Biochemist: How can a nanobody cover exposed hydrophobic side chains while accommodating the acidic groups around them? That is the problem at this site on a Listeria DUF5085 family protein.

Target: MKVEQSGFQFDYCLTYKRTEKTENWFLPFEDLEKIAIINDIYQTGPIFFSIKEVPGENQYREFKYYLPINEQVEIETDQDLFGCESIKVEFALKTRNIADVNLQCMQEEIIKYAKENQFEIESELYCIFLDVYNDVIFDFYAPLRNEVQK

Starting binder: EVQLVESGGRLVRTGGSLRLSCAASGFTSNNVLIGWFRQAPGKEREVVAAIWWNSDSTWHADFVKGRFTISRDNAKNTVYLQMNSLKPEDTAVYYCAAFEISFGGGLTHVRLYWGQGTQVTVSS

The predicted pose of the binder on its target:
Amino acid sequence: MKVEQSGFQFDYCLTYKRTEKTENWFLPFEDLEKIAIINDIYQTGPIFFSIKEVPGENQYREFKYYLPINEQVEIETDQDLFGCESIKVEFALKTRNIADVNLQCMQEEIIKYAKENQFEIESELYCIFLDVYNDVIFDFYAPLRNEVQK
Amino acid sequence: EVQLVESGGRLVRTGGSLRLSCAASGFTSNNVLIGWFRQAPGKEREVVAAIWWNSDSTWHADFVKGRFTISRDNAKNTVYLQMNSLKPEDTAVYYCAAFEISFGGGLTHVRLYWGQGTQVTVSS
């Protein structure tokens, strides 16, 4: 496994929160896309998502889906599942994997690496999609809890 | 226009076999995850198996492992679900779904498409 330190930043993201089975990770993107279209929201960067463990759950994860946009927006719904947030990850462990349906192995890989090498990471991991030579690639980011010392 | 058309659903006896087909066309990208879902009366829709259109990566739910196999024939633009050792619990409407990822200009766009479903009924 090749791990490197990396980061990313977006000033505004439309966000969507869902608790889903891990195999269903791709389904909630439909709702995010629909809301963006209905509200005439202009995407300015790559769409991505984050995963957080749910205490006591093995099959479900807390997902948040991010659509980078050019300005702060407010979305009115019956539920408080949509938001608009800035996101900045300065330093993270990053792994690159060929896209797979099963995210659990990729999560376990980076978590194991962090433990074995005594990195303290945040509980929320991020996955960004890339197109590399006609393959879909998942870049997983595990933000470092102990940021770089000066 | 993206179209997903399922076929092959029918009545089968317990222990029998059936192959479902999903004819998929109209994608603007080769980065498509195609999955089979099923929904029995009174139950939530659940993913059965999935395959990346442009790779060897597949996934099968634990409740069908060893019995169902997803595969593709890109020359025919078709994804198959081979269902063996069928049980009454496999009775459901089976749906084909596609998650398309498009890349360009530093942007990633995603779309989710659904077929209309095909009925599979497994009798005792």

Structural biologist: All structures and outcomes here are computed, and none is measured. Numbering runs sequentially along each chain. Each mutant is built on and compared with the incumbent, the best design so far.

Biochemist: Binder Trp52 touches target Ala99 and Val136; in CDR3, Thr108 touches target Pro46, Ile47 and Phe129. Is W52F with T108S expected to keep, gain or lose binding?

Structural biologist: Likely to gain, so both substitutions carry forward. Phe52 meets target Ala99, Asp100 and Val101. Ser108 keeps a backbone hydrogen bond to target Gln43 and adds a bond to Ile47's backbone. Either substitution could be responsible.

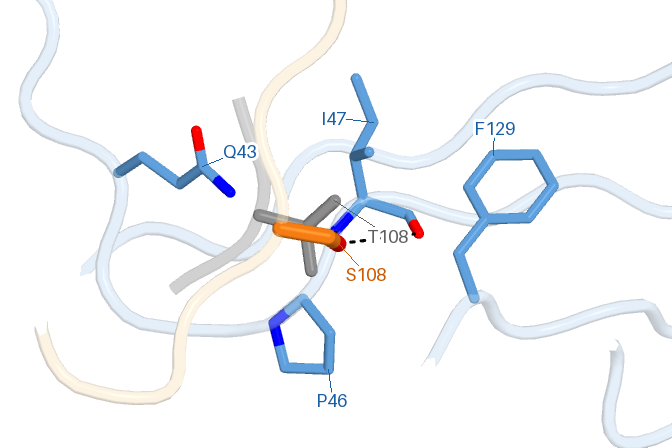
T108S beside target Gln43, Pro46, Ile47 and Phe129, with the old side chain gray, the new orange and the target blue. The close-ups each come from a single predicted structure, whose polar contacts are dashed; only those that persist from model to model count as bonds in the text.

Biochemist: In CDR3, Leu107 rests on target Thr44 and Gly45, and His109 hydrogen-bonds to target Gln43. Is L107N with H109Y an improvement?

Structural biologist: No, a large predicted regression. The binder shifts, Asn107 has no stable partner, and Tyr109 meets target Glu74. Losing either original contact might explain it.

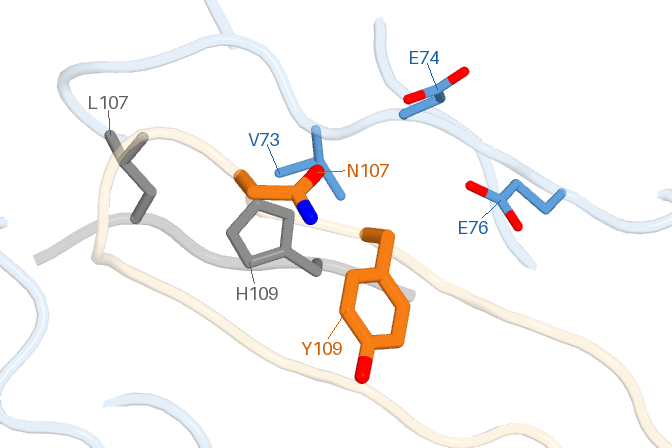
L107N and H109Y near target Val73, Glu74 and Glu76, with the old binder overlaid on the new pose.

Biochemist: Ser55 in CDR2 makes no lasting contact. Is S55I, with L107N again, likely to strengthen binding?

Structural biologist: No, it probably weakens it greatly. The binder moves, Ile55 only grazes target Ile98 and Ala99, and Asn107 is again unengaged. Suspicion falls on the shared loss of leucine.

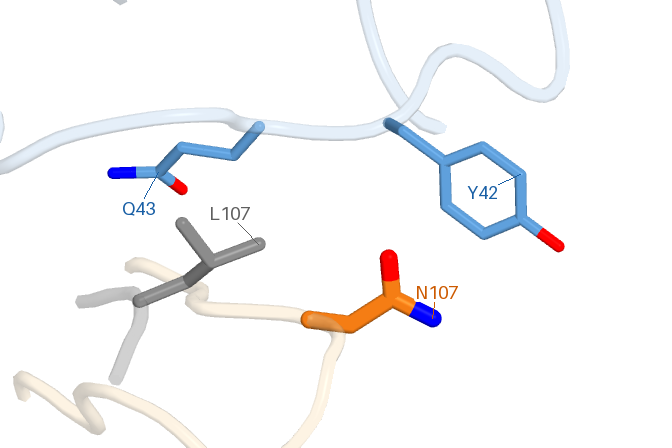
L107N near target Tyr42 and Gln43, with the old binder overlaid on the new pose.

Biochemist: CDR3's Val110 touches target Phe29, Glu33, Ile47 and Phe129. Should V110T with L107N keep, gain or lose binding?

Structural biologist: Likely to lose heavily. Thr110 retains only target Ile47, and Asn107 holds nothing. Asparagine is probably too polar to replace leucine's packing.

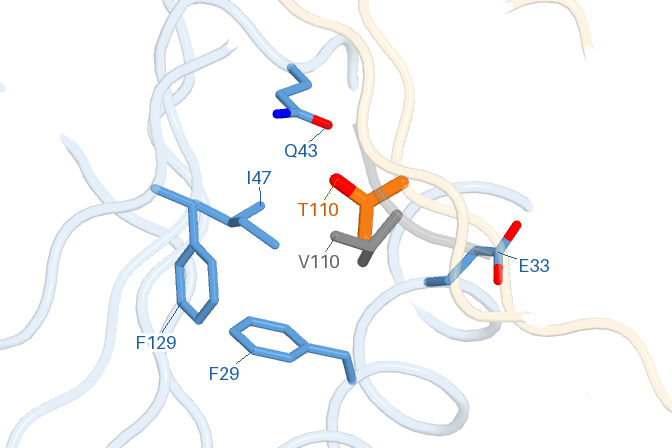
V110T among target Phe29, Glu33, Ile47 and Phe129.

Biochemist: CDR2's Trp59 covers target Glu23 and Val101; CDR3's Phe103 covers target Phe129, Leu130, Asp131 and Val136. Does W59Y with F103I improve matters?

Structural biologist: No, predicted binding is far worse. Tyr59 keeps both partners and hydrogen-bonds to target Glu23, but Ile103 reaches only Asp131. The missing phenyl ring seems the likelier cause.

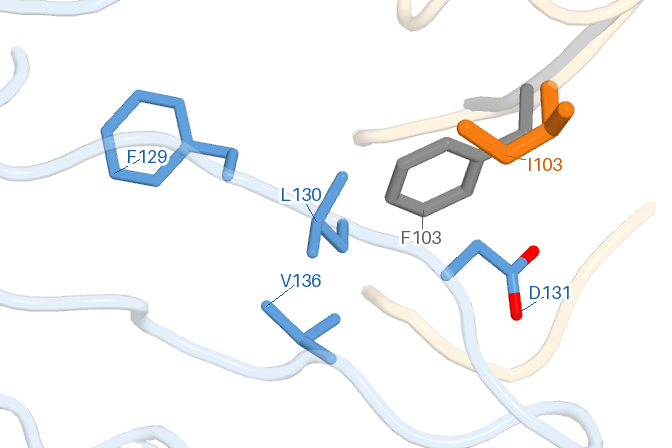
F103I beside target Phe129, Leu130, Asp131 and Val136.

Biochemist: CDR2's Ser57 hydrogen-bonds to target Asp100 and Val101's backbone. Would S57R, with L107H replacing that leucine, strengthen binding?

Structural biologist: No, it probably weakens it. His107 preserves the contacts with target Thr44 and Gly45, while Arg57 trades both bonds for contact with target Ile98. Arginine may be too long there.

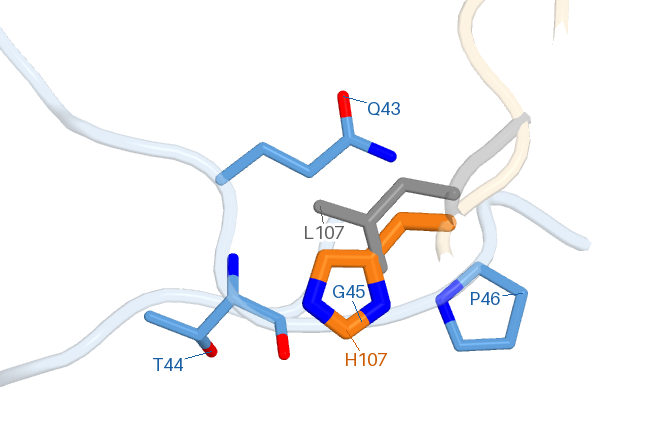
L107H beside target Gln43, Thr44, Gly45 and Pro46.

Biochemist: CDR1's Leu33 lies against target Phe26 and Val101, and CDR2's Ile51 just brushes the latter. What is expected of L33W with I51W?

Structural biologist: Likely a severe loss. No reliable binding arrangement emerges, so contacts cannot explain it, though two tryptophans may simply be too bulky.

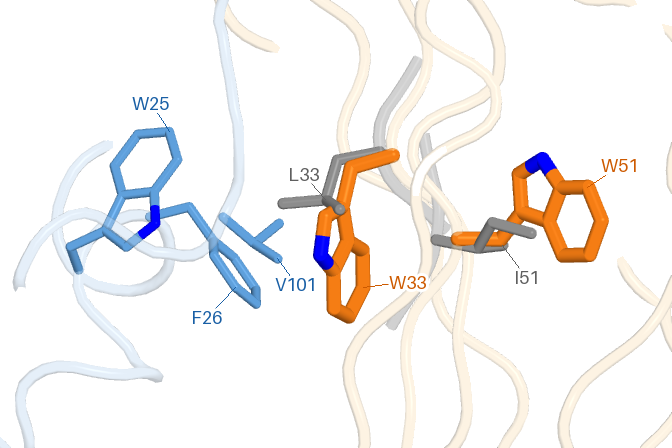
L33W and I51W near target Trp25, Phe26 and Val101.

Biochemist: CDR3's Ile101 touches target Phe129 and Val136, while Ser108 bonds to target Gln43 and Ile47. Is I101V with S108G an improvement?

Structural biologist: No, a steep predicted regression, with the binder's placement uncertain. Reduced hydrophobic coverage and a looser loop could both contribute.

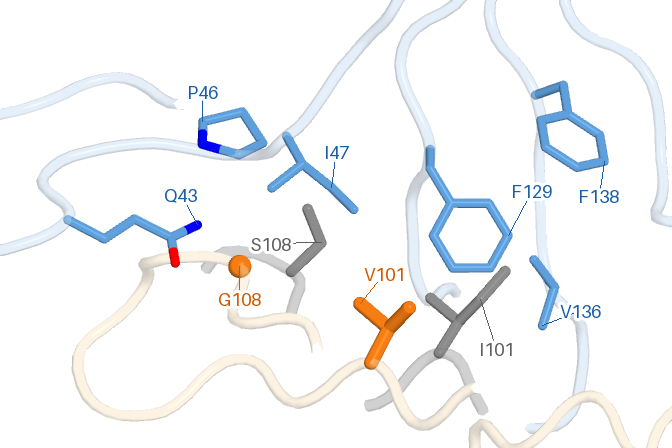
S108G and I101V near target Gln43, Ile47, Phe129 and Val136.

Biochemist: Is S108G likely to strengthen binding alongside I51L, at that marginal CDR2 contact?

Structural biologist: No, it probably weakens it. Leu51 remains marginal, and Gly108 keeps the bond to target Gln43 but loses the one to Ile47. That suggests serine's hydroxyl matters.

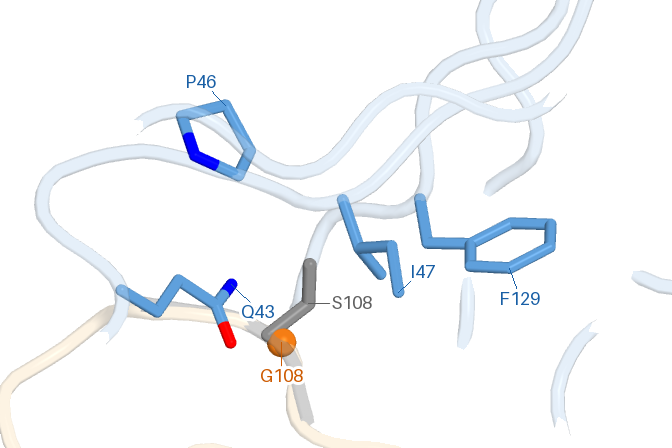
S108G beside target Gln43, Pro46, Ile47 and Phe129.

Biochemist: CDR1's Asn31 touches target Val136, and its Leu33 covers target Phe26 and Val101. Does N31H with L33H keep, gain or lose binding?

Structural biologist: Likely to lose a great deal. The complex is too uncertain to interpret, although polar histidine may suit those hydrophobic partners poorly.

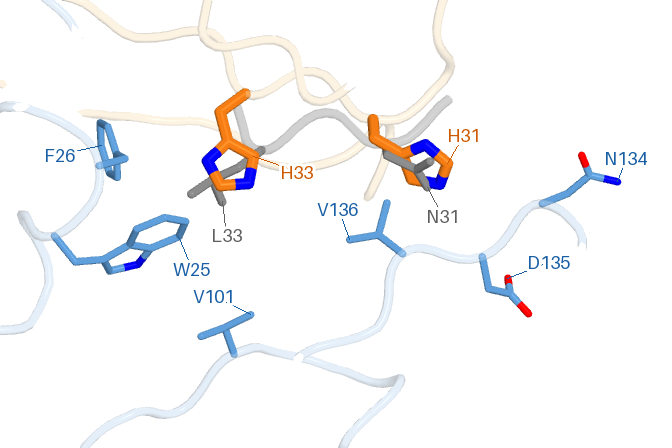
N31H and L33H near target Phe26, Val101 and Val136.

Biochemist: Does replacing that same asparagine by N31R, together with S108G, improve binding?

Structural biologist: No, a major predicted regression. Arg31 gains a salt bridge to target Asp131 and a hydrogen bond to Asn134. However, the bond to target Ile47 disappears, and binder Phe103 and Leu112 each lose some packing. The new polar contacts apparently cannot compensate.

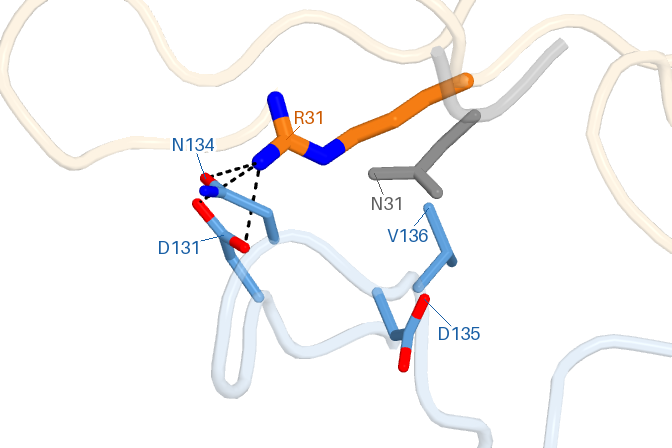
N31R beside target Asp131, Asn134, Asp135 and Val136.

Biochemist: CDR3's Leu112 sits against target Phe26, Leu27 and Glu30. Might L112A, with S55M at the unengaged serine, strengthen binding?

Structural biologist: No, it probably weakens it sharply. The mutant finds no dependable placement; alanine may leave that helical patch uncovered.

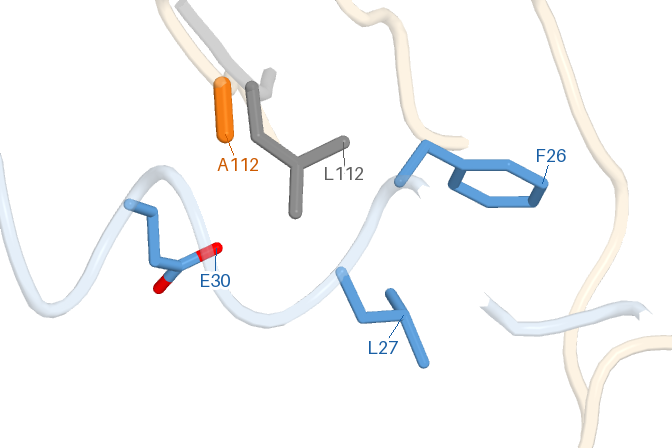
L112A beside target Phe26, Leu27 and Glu30.

Biochemist: Binder Phe52 contacts target Ala99 through Val101, and Ser108 bonds to target Gln43 and Ile47. How should F52L with S108K fare?

Structural biologist: Likely a large loss of binding, with no trustworthy contacts to inspect. Lysine may not fit where serine does, but losing the ring could also matter.

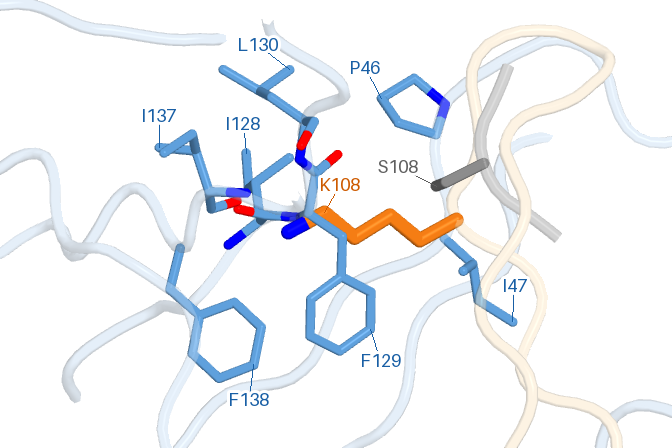
S108K near target Pro46, Ile47 and Phe129, with the mutant overlaid on the earlier pose.

Biochemist: CDR3's Ser102 has no steady partner, whereas Val110 touches target Phe29, Glu33, Ile47 and Phe129. Is S102I with V110T an improvement?

Structural biologist: Yes, a predicted improvement, and both join the incumbent. Thr110 stays against target Phe29 and hydrogen-bonds to Glu33 through side chain and backbone. Ile102 remains unengaged. Threonine plausibly suits this half-polar spot, though it did not rescue L107N, and S102I may contribute indirectly.

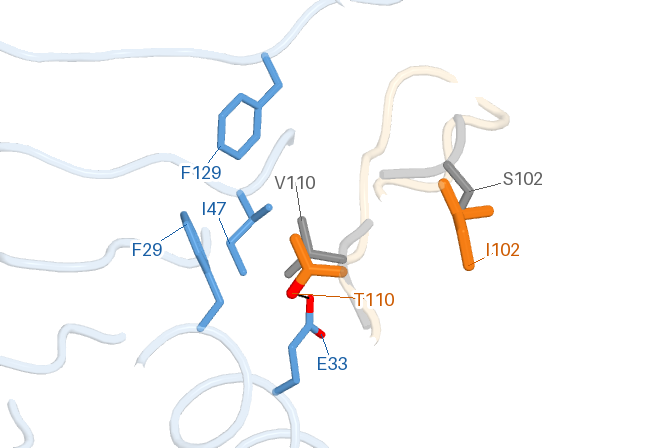
V110T and S102I with target Phe29, Glu33, Ile47 and Phe129.

Biochemist: Binder Ser55 is still free, and His109 bonds to target Gln43. Is S55I with H109Y likely to strengthen binding?

Structural biologist: No, probably neutral, so the incumbent stays. Ile55 settles against target Ile98 and Ala99, perhaps offsetting the bond Tyr109 loses. This further implicates L107N in the earlier pairings.

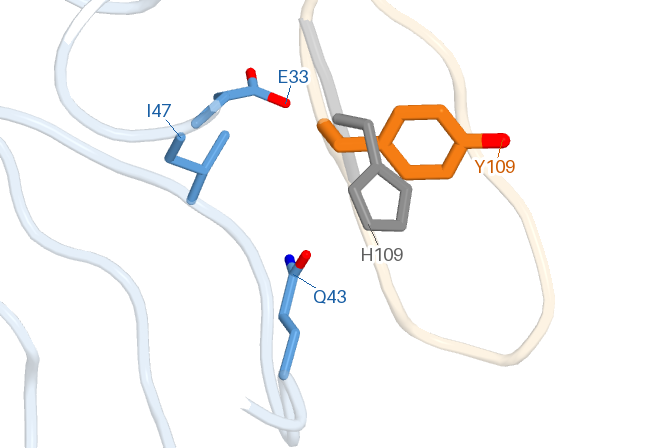
H109Y near target Glu33, Gln43 and Ile47.

Biochemist: Binder Trp59 now covers target Glu23, Val101 and Asn102; binder Phe103 covers target Phe129 through Asp131. Should W59M with F103M keep, gain or lose binding?

Structural biologist: Likely to lose badly. Met59 moves to target Phe26, and Met103 retains only target Asp131. Flexible chains seem poor replacements for broad rings.

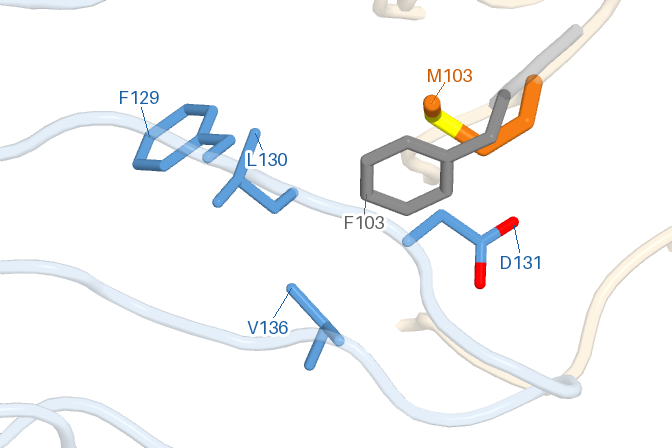
F103M beside target Phe129, Leu130, Asp131 and Val136.

Biochemist: Which design is best overall?

Structural biologist: The one carrying W52F, S102I, T108S and V110T. It is predicted to bind far better than the start, with a confidently modelled interface.

Final binder: EVQLVESGGRLVRTGGSLRLSCAASGFTSNNVLIGWFRQAPGKEREVVAAIFWNSDSTWHADFVKGRFTISRDNAKNTVYLQMNSLKPEDTAVYYCAAFEIIFGGGLSHTRLYWGQGTQVTVSS

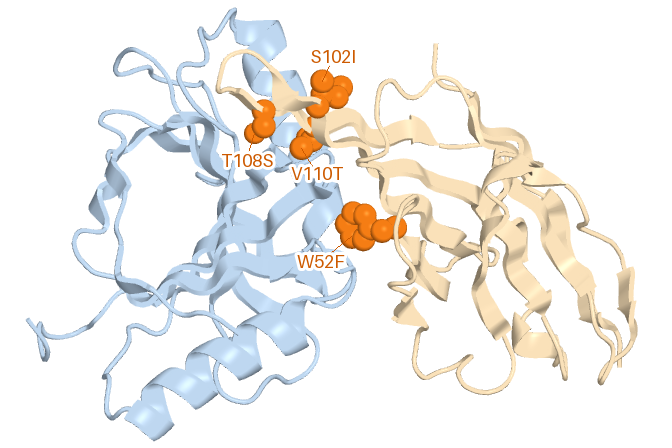
The final complex, target pale blue and binder pale orange, with substituted side chains as orange spheres.

Biochemist: So what does this target want?

Structural biologist: The substitutions came in pairs, so individual preferences are inferred. The predictions favor broad hydrophobic coverage: binder Leu33 and Leu112 on the target's Phe26 and Leu27 patch, aromatic rings at binder positions 52 and 59 around target Val101, and binder Ile101 and Phe103 against target Phe129. Binder Leu107 should stay on target Thr44 and Gly45.

They also favor small hydroxyl side chains at binder positions 57, 108 and 110, bonding respectively to target Asp100, the Ile47 backbone and Glu33. They disfavor asparagine at binder position 107, glycine at 108, long cationic replacements for those serines, tryptophan or histidine at 33, and trimming the hydrophobic side chains at 101, 103 and 112.